# Antibody Fv variants against the phycobilisome 7.8 kDa core linker

The target is the allophycocyanin-associated phycobilisome 7.8 kDa core linker polypeptide of Synechocystis sp.

Target sequence: MRMFRITACVPSQTRIRTQRELQNTYFTKLVPYDNSFREQQRIMKMGGKIVKVELATGRPGTNAGLA

Starting Fv, numbered sequentially along its heavy chain (HC) and light chain (LC): VH: EVQLVESGGGLVQPGGSLRLSCAASGFTLSDYDMNWVRQAPGKGLEWVGEIISFIVVSTTHYAESVKGRFTISRDDSKNSLYLQMNSLKTEDTAVYYCARGHSPDYSSSSYANQMNPWGQGTTVTVSS VL: DIVMTQTPLSLSVTPGQPASISCKSSQSLLSSSGKTLLNWVLQKPGQSPQRLIYEASKRDSGVPDRFSGSGSGTDFTLKISRVEAEDVGVYYCMQMGDLPTFGQGTKLEIK

Structure prediction before any mutation:
Amino acid sequence: MRMFRITACVPSQTRIRTQRELQNTYFTKLVPYDNSFREQQRIMKMGGKIVKVELATGRPGTNAGLA
Amino acid sequence: EVQLVESGGGLVQPGGSLRLSCAASGFTLSDYDMNWVRQAPGKGLEWVGEIISFIVVSTTHYAESVKGRFTISRDDSKNSLYLQMNSLKTEDTAVYYCARGHSPDYSSSSYANQMNPWGQGTTVTVSS
Amino acid sequence: DIVMTQTPLSLSVTPGQPASISCKSSQSLLSSSGKTLLNWVLQKPGQSPQRLIYEASKRDSGVPDRFSGSGSGTDFTLKISRVEAEDVGVYYCMQMGDLPTFGQGTKLEIK
């Protein structure tokens, strides 16, 4: 079964005083091909942006290649 | 009617380049994964590569035999898929088919669209 | 890569008789959603490939019910209950559980 690594970022809510101080939190998540659409929707619903999606090889946390 | 039509095949010398096209009608190509499959004369089917459509990005994957030489792309405004073939070898001689893949924006409840339909094929001959 | 092994590679059948084609995968073809990612494809002489069966056992529209697919895990079978002259061609199994791969093909001929 093919696994994909989603790299995404979401705006940080660490400061409310100015939008210029908002930070992006980057994260990766390993998902099966079958679940990738739902997970991308979840990320976008929380205000996130999908940066790249790549085929994962071997173990979780291992990059498969370039998007 | 859902249809795929390949074009761009021809005769080319080893080391040359060729670009194949696959025009889709009856569906929006960017809503689906898309595949290239080839068949050398008198041989079986060989998967060449894919473009996988995610919500805002796409990613491509290739058979090891063509990796680094072939590039898959698409043009959504023309509803068309492309295969750019560089550094061609005689063993790349084949009929090239495009085939529609799975729709990853759906749930995993049905794979009725995966590898269906297939186009009619376009012939690439790599020879001195 | 998942290796697909078809047997037999050639089959000669008297019209009206049954035919059976085996396909074995080197790994399970079960998806995370519980679907078996195996297709059967027919290439008739001079034509492009045409899918017959998806999800191991589901017939495409317009495919006669004399064709049936079965199997699970790594062992799959395509059966034709009564072979007709129009059934000649090369049958391939293919998997989409990983990067797609095909069996070697089984050429069906009328005896």
């Amino acid at each position: 079964m093919r696994m994909f690594r989603i790299t995404a970022c979401v705006p940080s809510q660490t400061r409310i005083r100015t939008q210029r101080e908002l930070q992006n939190t980057y994260f990766t998540k390993l998902v099966p091909y079958d679940n990738s659409f739902r997970e991308q929707q979840r990320i976008m619903k929380m205000g996130g942006k999908i940066v790249k999606v790549e085929l994962a090889t071997g173990r979780p946390g291992t990059n498969a290649g370039l998007a | 009617e859902v249809q795929l039509v390949e074009s761009g095949g021809g005769l080319v010398q080893p080391g040359g380049s060729l670009r194949l096209s696959c025009a889709a009608s009856g569906f929006t190509l960017s809503d689906y994964d898309m595949n290239w499959v080839r068949q050398a004369p008198g041989k079986g089917l060989e998967w060449v590569g894919e473009i996988i459509s995610f919500i805002v990005v796409s990613t491509t994957h290739y058979a090891e035999s063509v990796k680094g030489r072939f590039t898959i792309s698409r043009d959504d405004s023309k509803n068309s898929l492309y295969l750019q073939m560089n550094s061609l070898k005689t063993e790349d001689t084949a009929v090239y088919y495009c085939a529609r893949g799975h729709s990853p924006d759906y749930s995993s409840s049905s794979y009725a669209n995966q590898m269906n339909p297939w186009g009619q094929g376009t012939t690439v001959t790599v020879s001195s | 890569d998942i290796v697909m092994t078809q047997t037999p590679l050639s089959l000669s059948v008297t019209p009206g008789q049954p035919a059976s084609i085996s396909c074995k995968s080197s790994q399970s073809l079960l998806s995370s959603s519980g679907k078996t990612l195996l297709n059967w494809v027919l290439q008739k002489p001079g034509q492009s490939p045409q899918r017959l069966i998806y999800e191991a056992s589901k017939r495409d529209s317009g495919v006669p019910d004399r064709f049936s697919g079965s199997g699970s895990g790594t062992d799959f079978t395509l059966k034709i209950s009564r072979v007709e002259a129009e059934d000649v061609g090369v049958y391939y199994c293919m998997q989409m559980g990983d990067l797609p791969t095909f069996g070697q093909g089984t050429k069906l001929e009328i005896k």

All structures and binding outcomes here are computational predictions, and none has been measured experimentally.

## 1. Mutant HC D33S with LC G97L

HC D33S removes a negative charge from CDR-H1, and LC G97L adds a branched hydrophobic side chain to CDR-L3. The starting design, which serves as the baseline, cannot be placed reliably on the target, so neither original residue has known contacts.

According to the structural model, the pair leaves binding about the same. The mutant's placement is also uncertain, and neither edit is kept.

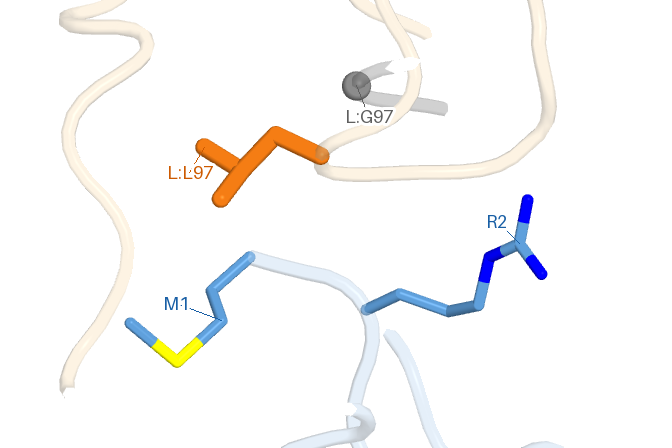
LC G97L is shown with the old residue in gray, the new side chain in orange, and target Met1 and Arg2 in blue. Dashes in these pictures mark polar contacts in a single prediction; only those that persist from model to model count as bonds in the text.

## 2. Mutant HC S108N with HC Y111R

In CDR-H3, HC S108N exchanges a hydroxyl for an amide, and HC Y111R replaces an aromatic ring with a positive charge. The partners of both original residues are undefined.

If these edits were made, binding would probably be compromised. No dependable pose emerges to explain the decline, which cannot be assigned to either edit alone. The baseline stands.

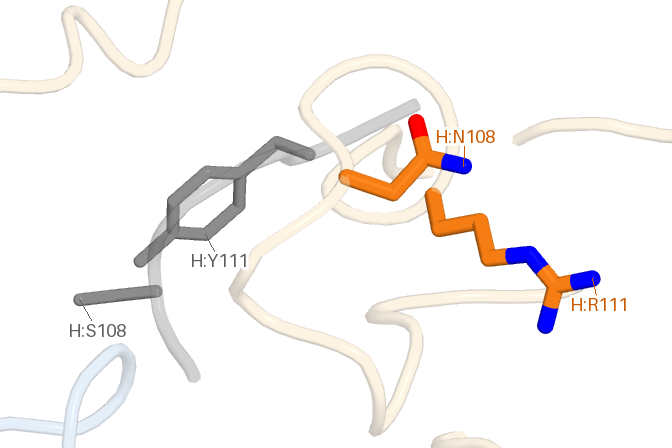
HC Y111R and HC S108N are shown with the old binder laid onto the new pose and no target residue close enough to draw.

## 3. Mutant LC S31Y

LC S31Y puts a large aromatic ring in place of a small CDR-L1 serine whose baseline contacts are unresolved.

Following this edit, the target is expected to be bound less well than by the baseline. The pose stays uncertain, so crowding by the ring is only a possible cause. LC Ser31 is retained.

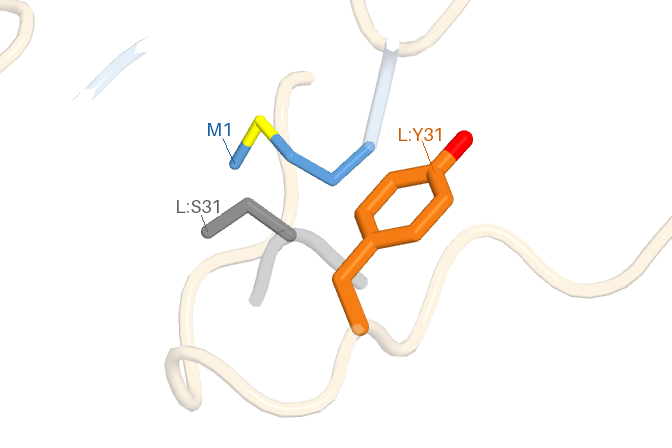
LC S31Y is shown with target Met1, the old binder laid onto the new pose.

## 4. Mutant LC G97Q

LC G97Q adds a long polar side chain to CDR-L3, where the original glycine has no assignable partner.

According to the structural model, the edit decreases binding. There are no trustworthy contacts to interpret, although glutamine may restrict a backbone that needs glycine's freedom. The edit is dropped.

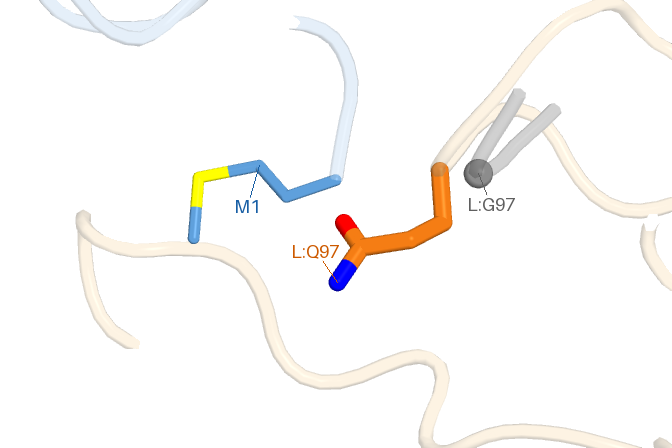
LC G97Q is shown with target Met1.

## 5. Mutant HC D33S

HC D33S, now alone, replaces the CDR-H1 aspartate, whose contacts are unknown, with a smaller, neutral residue.

If this edit were made, binding would probably be slightly improved. The complex now has an interpretable pose, in which HC Ser33 grazes target Tyr33. So light a contact suggests that the benefit comes from removing a carboxylate that is costly to bury near an aromatic ring. This mutant becomes the baseline.

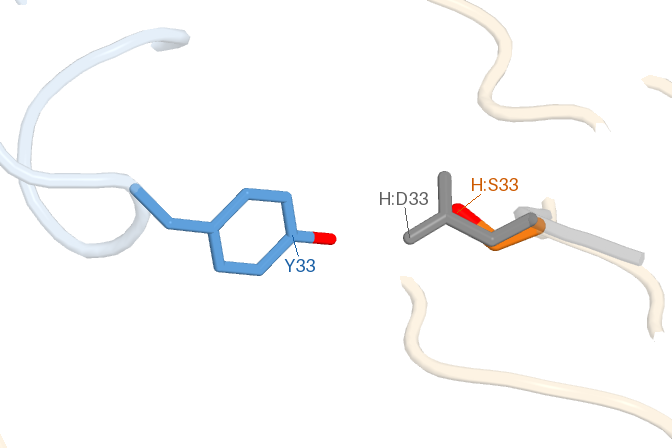
HC D33S is shown with target Tyr33.

## 6. Mutant HC D105S

HC D105S neutralizes a CDR-H3 aspartate that makes no persistent contact with the target.

Following this edit, the target is predicted to be bound slightly better than by the baseline. HC Ser105 brushes target Phe37, while HC Ile52 loses its packing against target Tyr33. Taking a negative charge away from this aromatic patch may outweigh that loss. The edit joins HC D33S in the baseline.

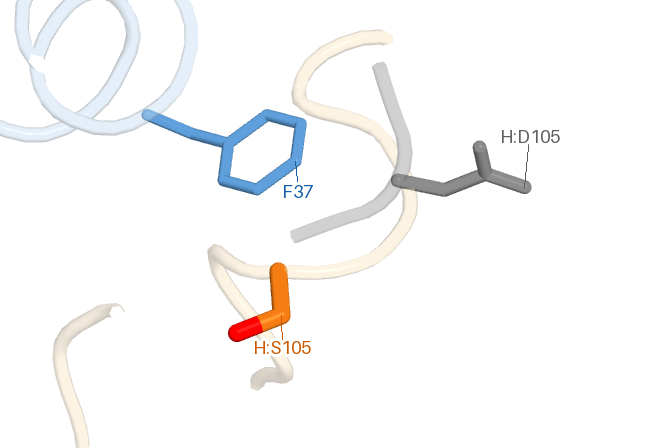
HC D105S is shown with target Phe37, the old binder laid onto the new pose.

## 7. Mutant LC G97L

LC G97L is applied alone to the current baseline, where the backbone of LC Gly97 hydrogen-bonds to the backbone of target Arg2.

According to the structural model, the edit slightly decreases binding. Leucine keeps that bond and rests against target Met1. Elsewhere, HC Ser107 gains packing with target Phe37, and LC Gln27 gains a hydrogen bond to target Arg59. However, HC Ile55 loses its packing with target Gln40, as does LC Leu99 with target Arg2.

A side chain here may shift the interface unfavorably, which would also fit the glutamine result. Glycine stays.

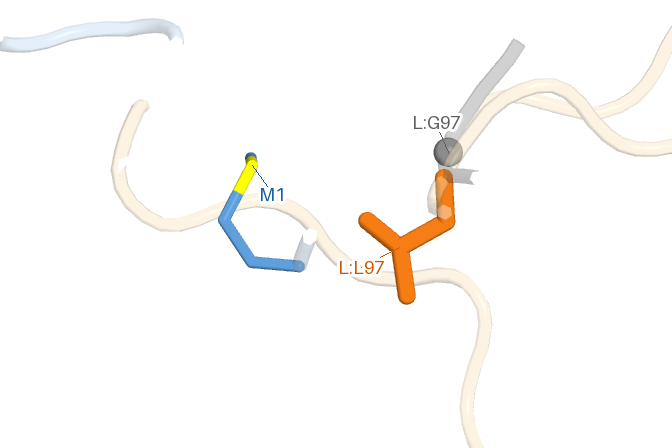
LC G97L is shown with target Met1.

## 8. Mutant HC H102P

HC H102P replaces a CDR-H3 histidine that both lies against target Tyr33 and hydrogen-bonds to it.

If this edit were made, binding would probably be weakened. The mutant no longer has a reliable pose. Proline lacks the imidazole's hydrogen-bonding groups and flat face, so it is unlikely to reproduce the histidine's interactions. The baseline is unchanged.

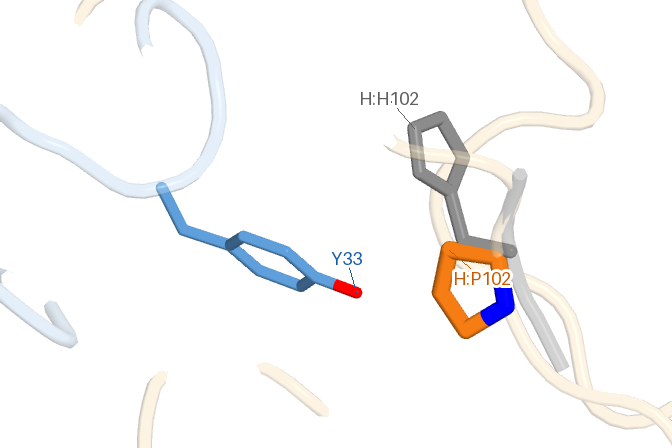
HC H102P is shown with target Tyr33.

## 9. Mutant HC P104R

HC P104R substitutes a long, charged side chain for the CDR-H3 proline that sits against target Phe37.

Following this edit, the target is expected to be bound less well than by the baseline. The placement of the Fv becomes uncertain. Proline plausibly supplies both a compact nonpolar contact and a constrained loop shape, and arginine offers neither. The edit is not kept.

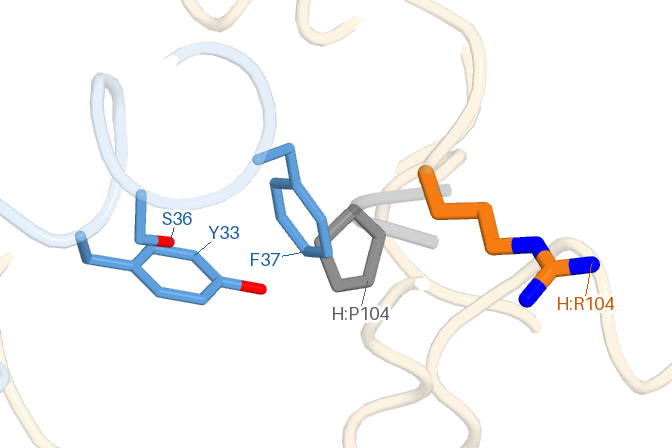
HC P104R is shown with target Tyr33, Ser36 and Phe37.

## 10. Mutant HC S105Y

HC S105Y introduces an aromatic ring at the CDR-H3 serine that lightly contacts target Phe37.

According to the structural model, the edit leaves binding essentially unaffected. Tyrosine finds no lasting partner, and HC Ile55 loses its packing against target Gln40. Since serine and tyrosine fare alike, the earlier gain here probably reflects removal of the aspartate more than any new contact. Serine remains in the baseline.

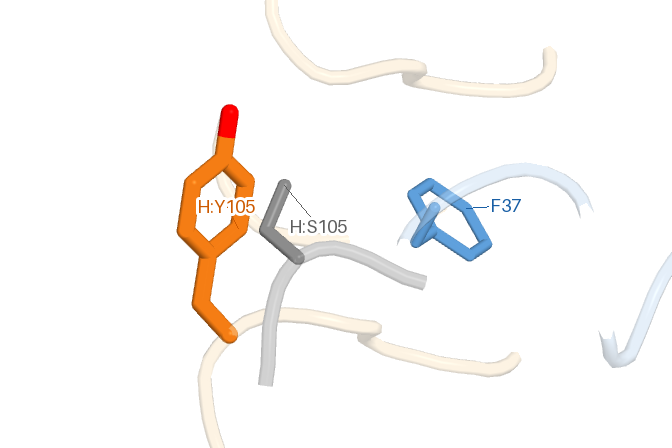
HC S105Y is shown with target Phe37.

## 11. Mutant HC P104Y

HC P104Y places an aromatic side chain where the CDR-H3 proline meets the ring of target Phe37.

If this edit were made, binding would probably be severely compromised. No credible pose remains. Although two aromatic rings can stack, tyrosine, like arginine, adds bulk and releases proline's backbone constraint, and either change could disturb the loop. Proline is retained.

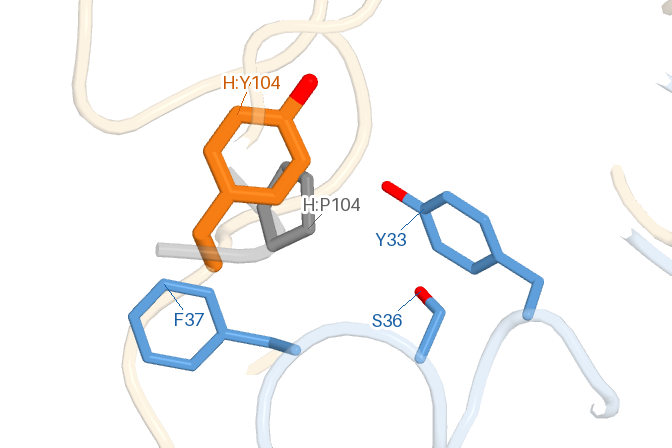
HC P104Y is shown with target Tyr33, Ser36 and Phe37.

## 12. Mutant HC H102W

HC H102W puts a larger ring system in place of the CDR-H3 histidine that engages target Tyr33 through packing and a hydrogen bond.

Following this edit, the target is predicted to be bound more weakly than by the baseline. The mutant cannot be positioned with confidence. Tryptophan is aromatic and can donate a hydrogen bond, so its result, alongside that of proline, suggests that histidine's particular size and geometry matter. The baseline stands.

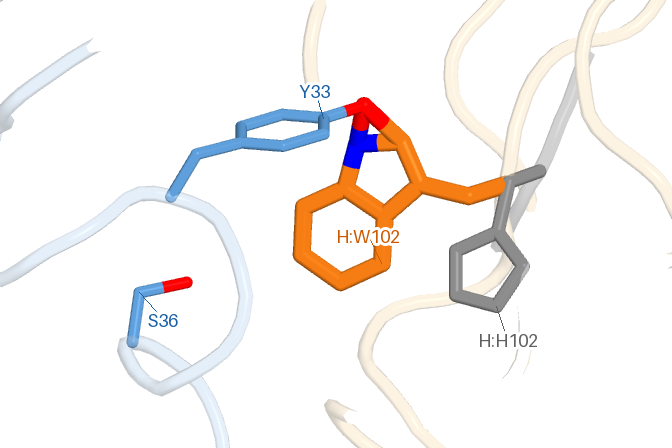
HC H102W is shown with target Tyr33 and Ser36.

## 13. Mutant HC V57L

HC V57L lengthens a hydrophobic CDR-H2 side chain that rests on Val53 in a target strand.

According to the structural model, the edit leaves binding about the same. Leucine lies against target Lys52 instead, and LC Asp98 loses its packing with target Arg2. The nonpolar stem of the lysine may provide a comparable surface for an aliphatic residue. The baseline keeps valine.

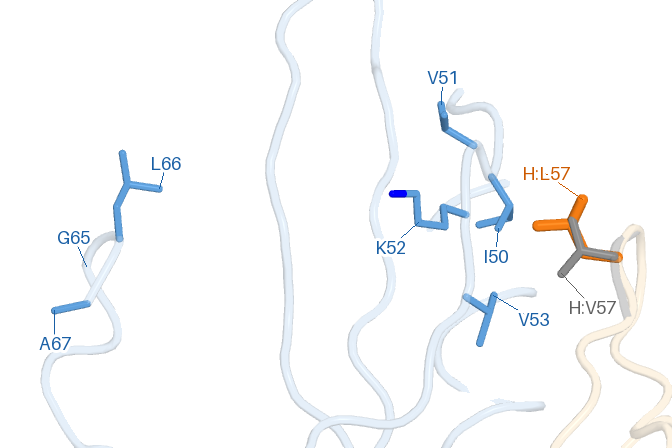
HC V57L is shown with target Ile50, Val51, Lys52, Val53, Gly65, Leu66 and Ala67.

## 14. Mutant HC I55L with LC L37V

HC I55L changes the branching of a CDR-H2 residue nestled against target Phe37, Gln40, Gln41 and Met44. LC L37V shortens a CDR-L1 residue that contacts target Met1.

If these edits were made, binding would probably be little changed. HC Leu55 keeps the same partners on the target helix, while LC Val37 only just reaches target Met1. Both sites seem to tolerate conservative changes, although opposing effects could cancel. Neither edit is carried forward.

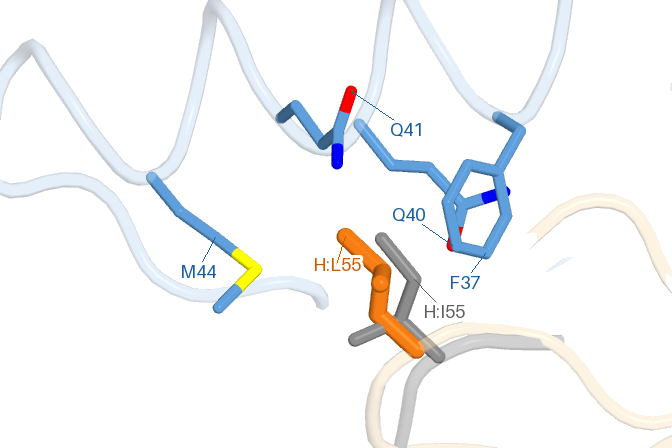
HC I55L is shown with target Phe37, Gln40, Gln41 and Met44.

## 15. Mutant HC P104Y with HC S108H

HC P104Y and HC S108H enlarge two CDR-H3 residues. In the baseline, the proline contacts target Phe37 and the serine lies against target Asp34.

Following these edits, the target is expected to be bound far less well than by the baseline. The new contacts cannot be resolved. HC P104Y alone produces a large decline and could account for this one, leaving the effect of HC S108H unknown. Both are dropped.

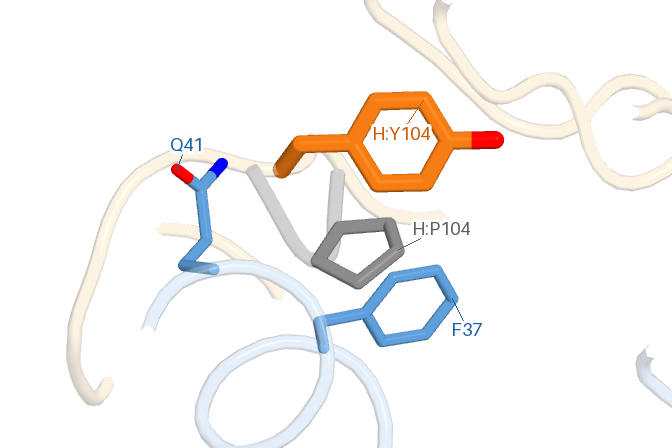
HC P104Y is shown with target Phe37 and Gln41, the old binder laid onto the new pose.

## 16. Mutant HC V56D with HC S58T

In CDR-H2, HC V56D puts a carboxylate in place of a valine that packs against target Ile50. HC S58T adds a methyl group to a serine with no consistent target contact.

According to the structural model, the pair greatly increases binding. HC Asp56 preserves the packing and adds a hydrogen bond to the backbone of target Ile50, while HC Thr58 has no stable partner. HC Val57 also gains contact with target Ile50, and the backbones of HC Ile55 and HC Pro104 form hydrogen bonds with target Gln40.

A carboxylate can accept a hydrogen bond from an exposed strand amide, which may anchor CDR-H2 and help seat CDR-H3. The contacts point toward the aspartate, but neither edit is tested alone. Both enter the baseline.

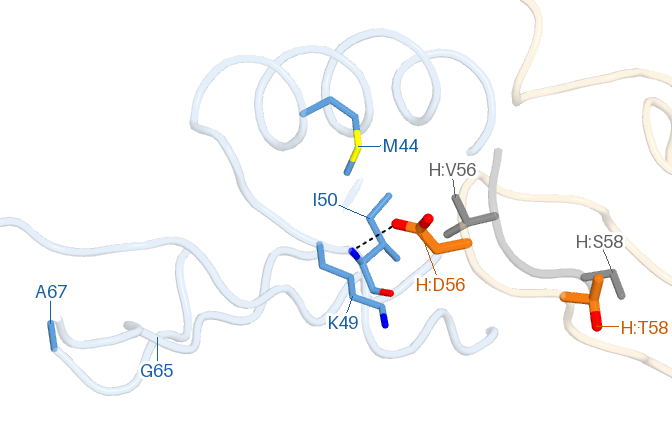
HC V56D and HC S58T are shown with target Met44, Lys49, Ile50, Gly65 and Ala67.

## 17. Mutant HC P104L with LC S31N

HC P104L replaces the proline that now rests on target Tyr33 and hydrogen-bonds through its backbone to target Gln40. LC S31N enlarges a serine that contacts target Met1 and hydrogen-bonds to target Asp34.

If these edits were made, binding would probably be greatly weakened. The pose becomes unreliable. Loss of proline is a plausible cause given its other replacements, but LC S31Y is also unfavorable, so either site may contribute. Neither edit is kept.

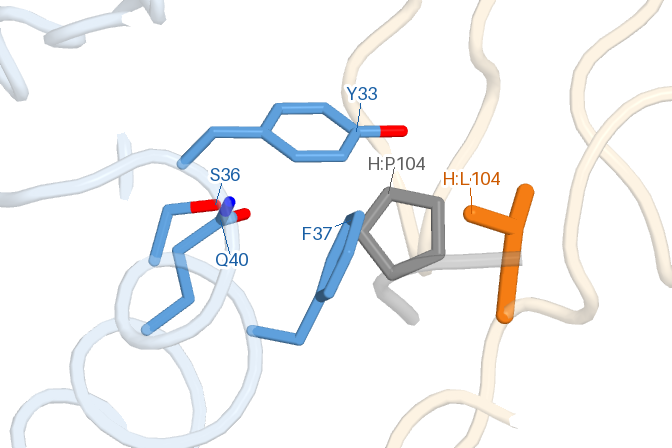
HC P104L is shown with target Tyr33, Ser36, Phe37 and Gln40.

## Final design and target preferences

The best design overall is mutant 16, which carries HC D33S, HC V56D, HC S58T and HC D105S. It is predicted to bind far better than the start, with moderate confidence in the modelled interface.

Final sequence: VH: EVQLVESGGGLVQPGGSLRLSCAASGFTLSDYSMNWVRQAPGKGLEWVGEIISFIDVTTTHYAESVKGRFTISRDDSKNSLYLQMNSLKTEDTAVYYCARGHSPSYSSSSYANQMNPWGQGTTVTVSS VL: DIVMTQTPLSLSVTPGQPASISCKSSQSLLSSSGKTLLNWVLQKPGQSPQRLIYEASKRDSGVPDRFSGSGSGTDFTLKISRVEAEDVGVYYCMQMGDLPTFGQGTKLEIK

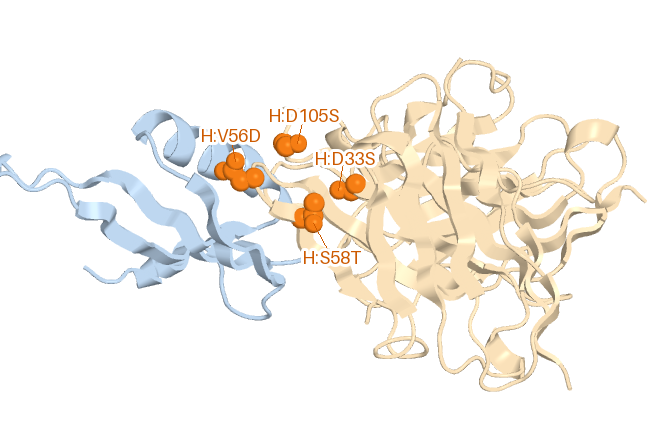
The whole final complex is shown with the target in pale blue, the binder in pale orange, and side chains that differ from the start as orange spheres.

The predictions favor a largely hydrophobic CDR-H2 with a polar anchor. HC Ile52, HC Phe54 and the framework residue HC His61 cover target Phe4. Aliphatic side chains suit HC position 55, against target Gln40 and Met44, and HC position 57, against target Ile50 and Val53, with leucine apparently tolerated at both. HC Asp56, favored together with HC Thr58, bonds to the target's strand backbone.

Around target Tyr33 and Phe37, the predictions favor histidine at HC position 102, proline at HC position 104, and neutral residues at HC positions 33 and 105. Target Asp34 takes hydrogen bonds from the hydroxyl-bearing HC Tyr111, LC Ser31 and LC Ser33. At the target's N-terminus, HC Glu50 forms a salt bridge with Arg2, and LC Gly97 pairs with the backbone of target Met1 and Arg2. Several of these roles rest on modelled contacts alone.

The predictions disfavor replacing HC Pro104 or HC His102, adding bulk at LC Gly97 or LC Ser31, and, more mildly, leaving aspartate at HC position 33 or 105 near the target's aromatic patch.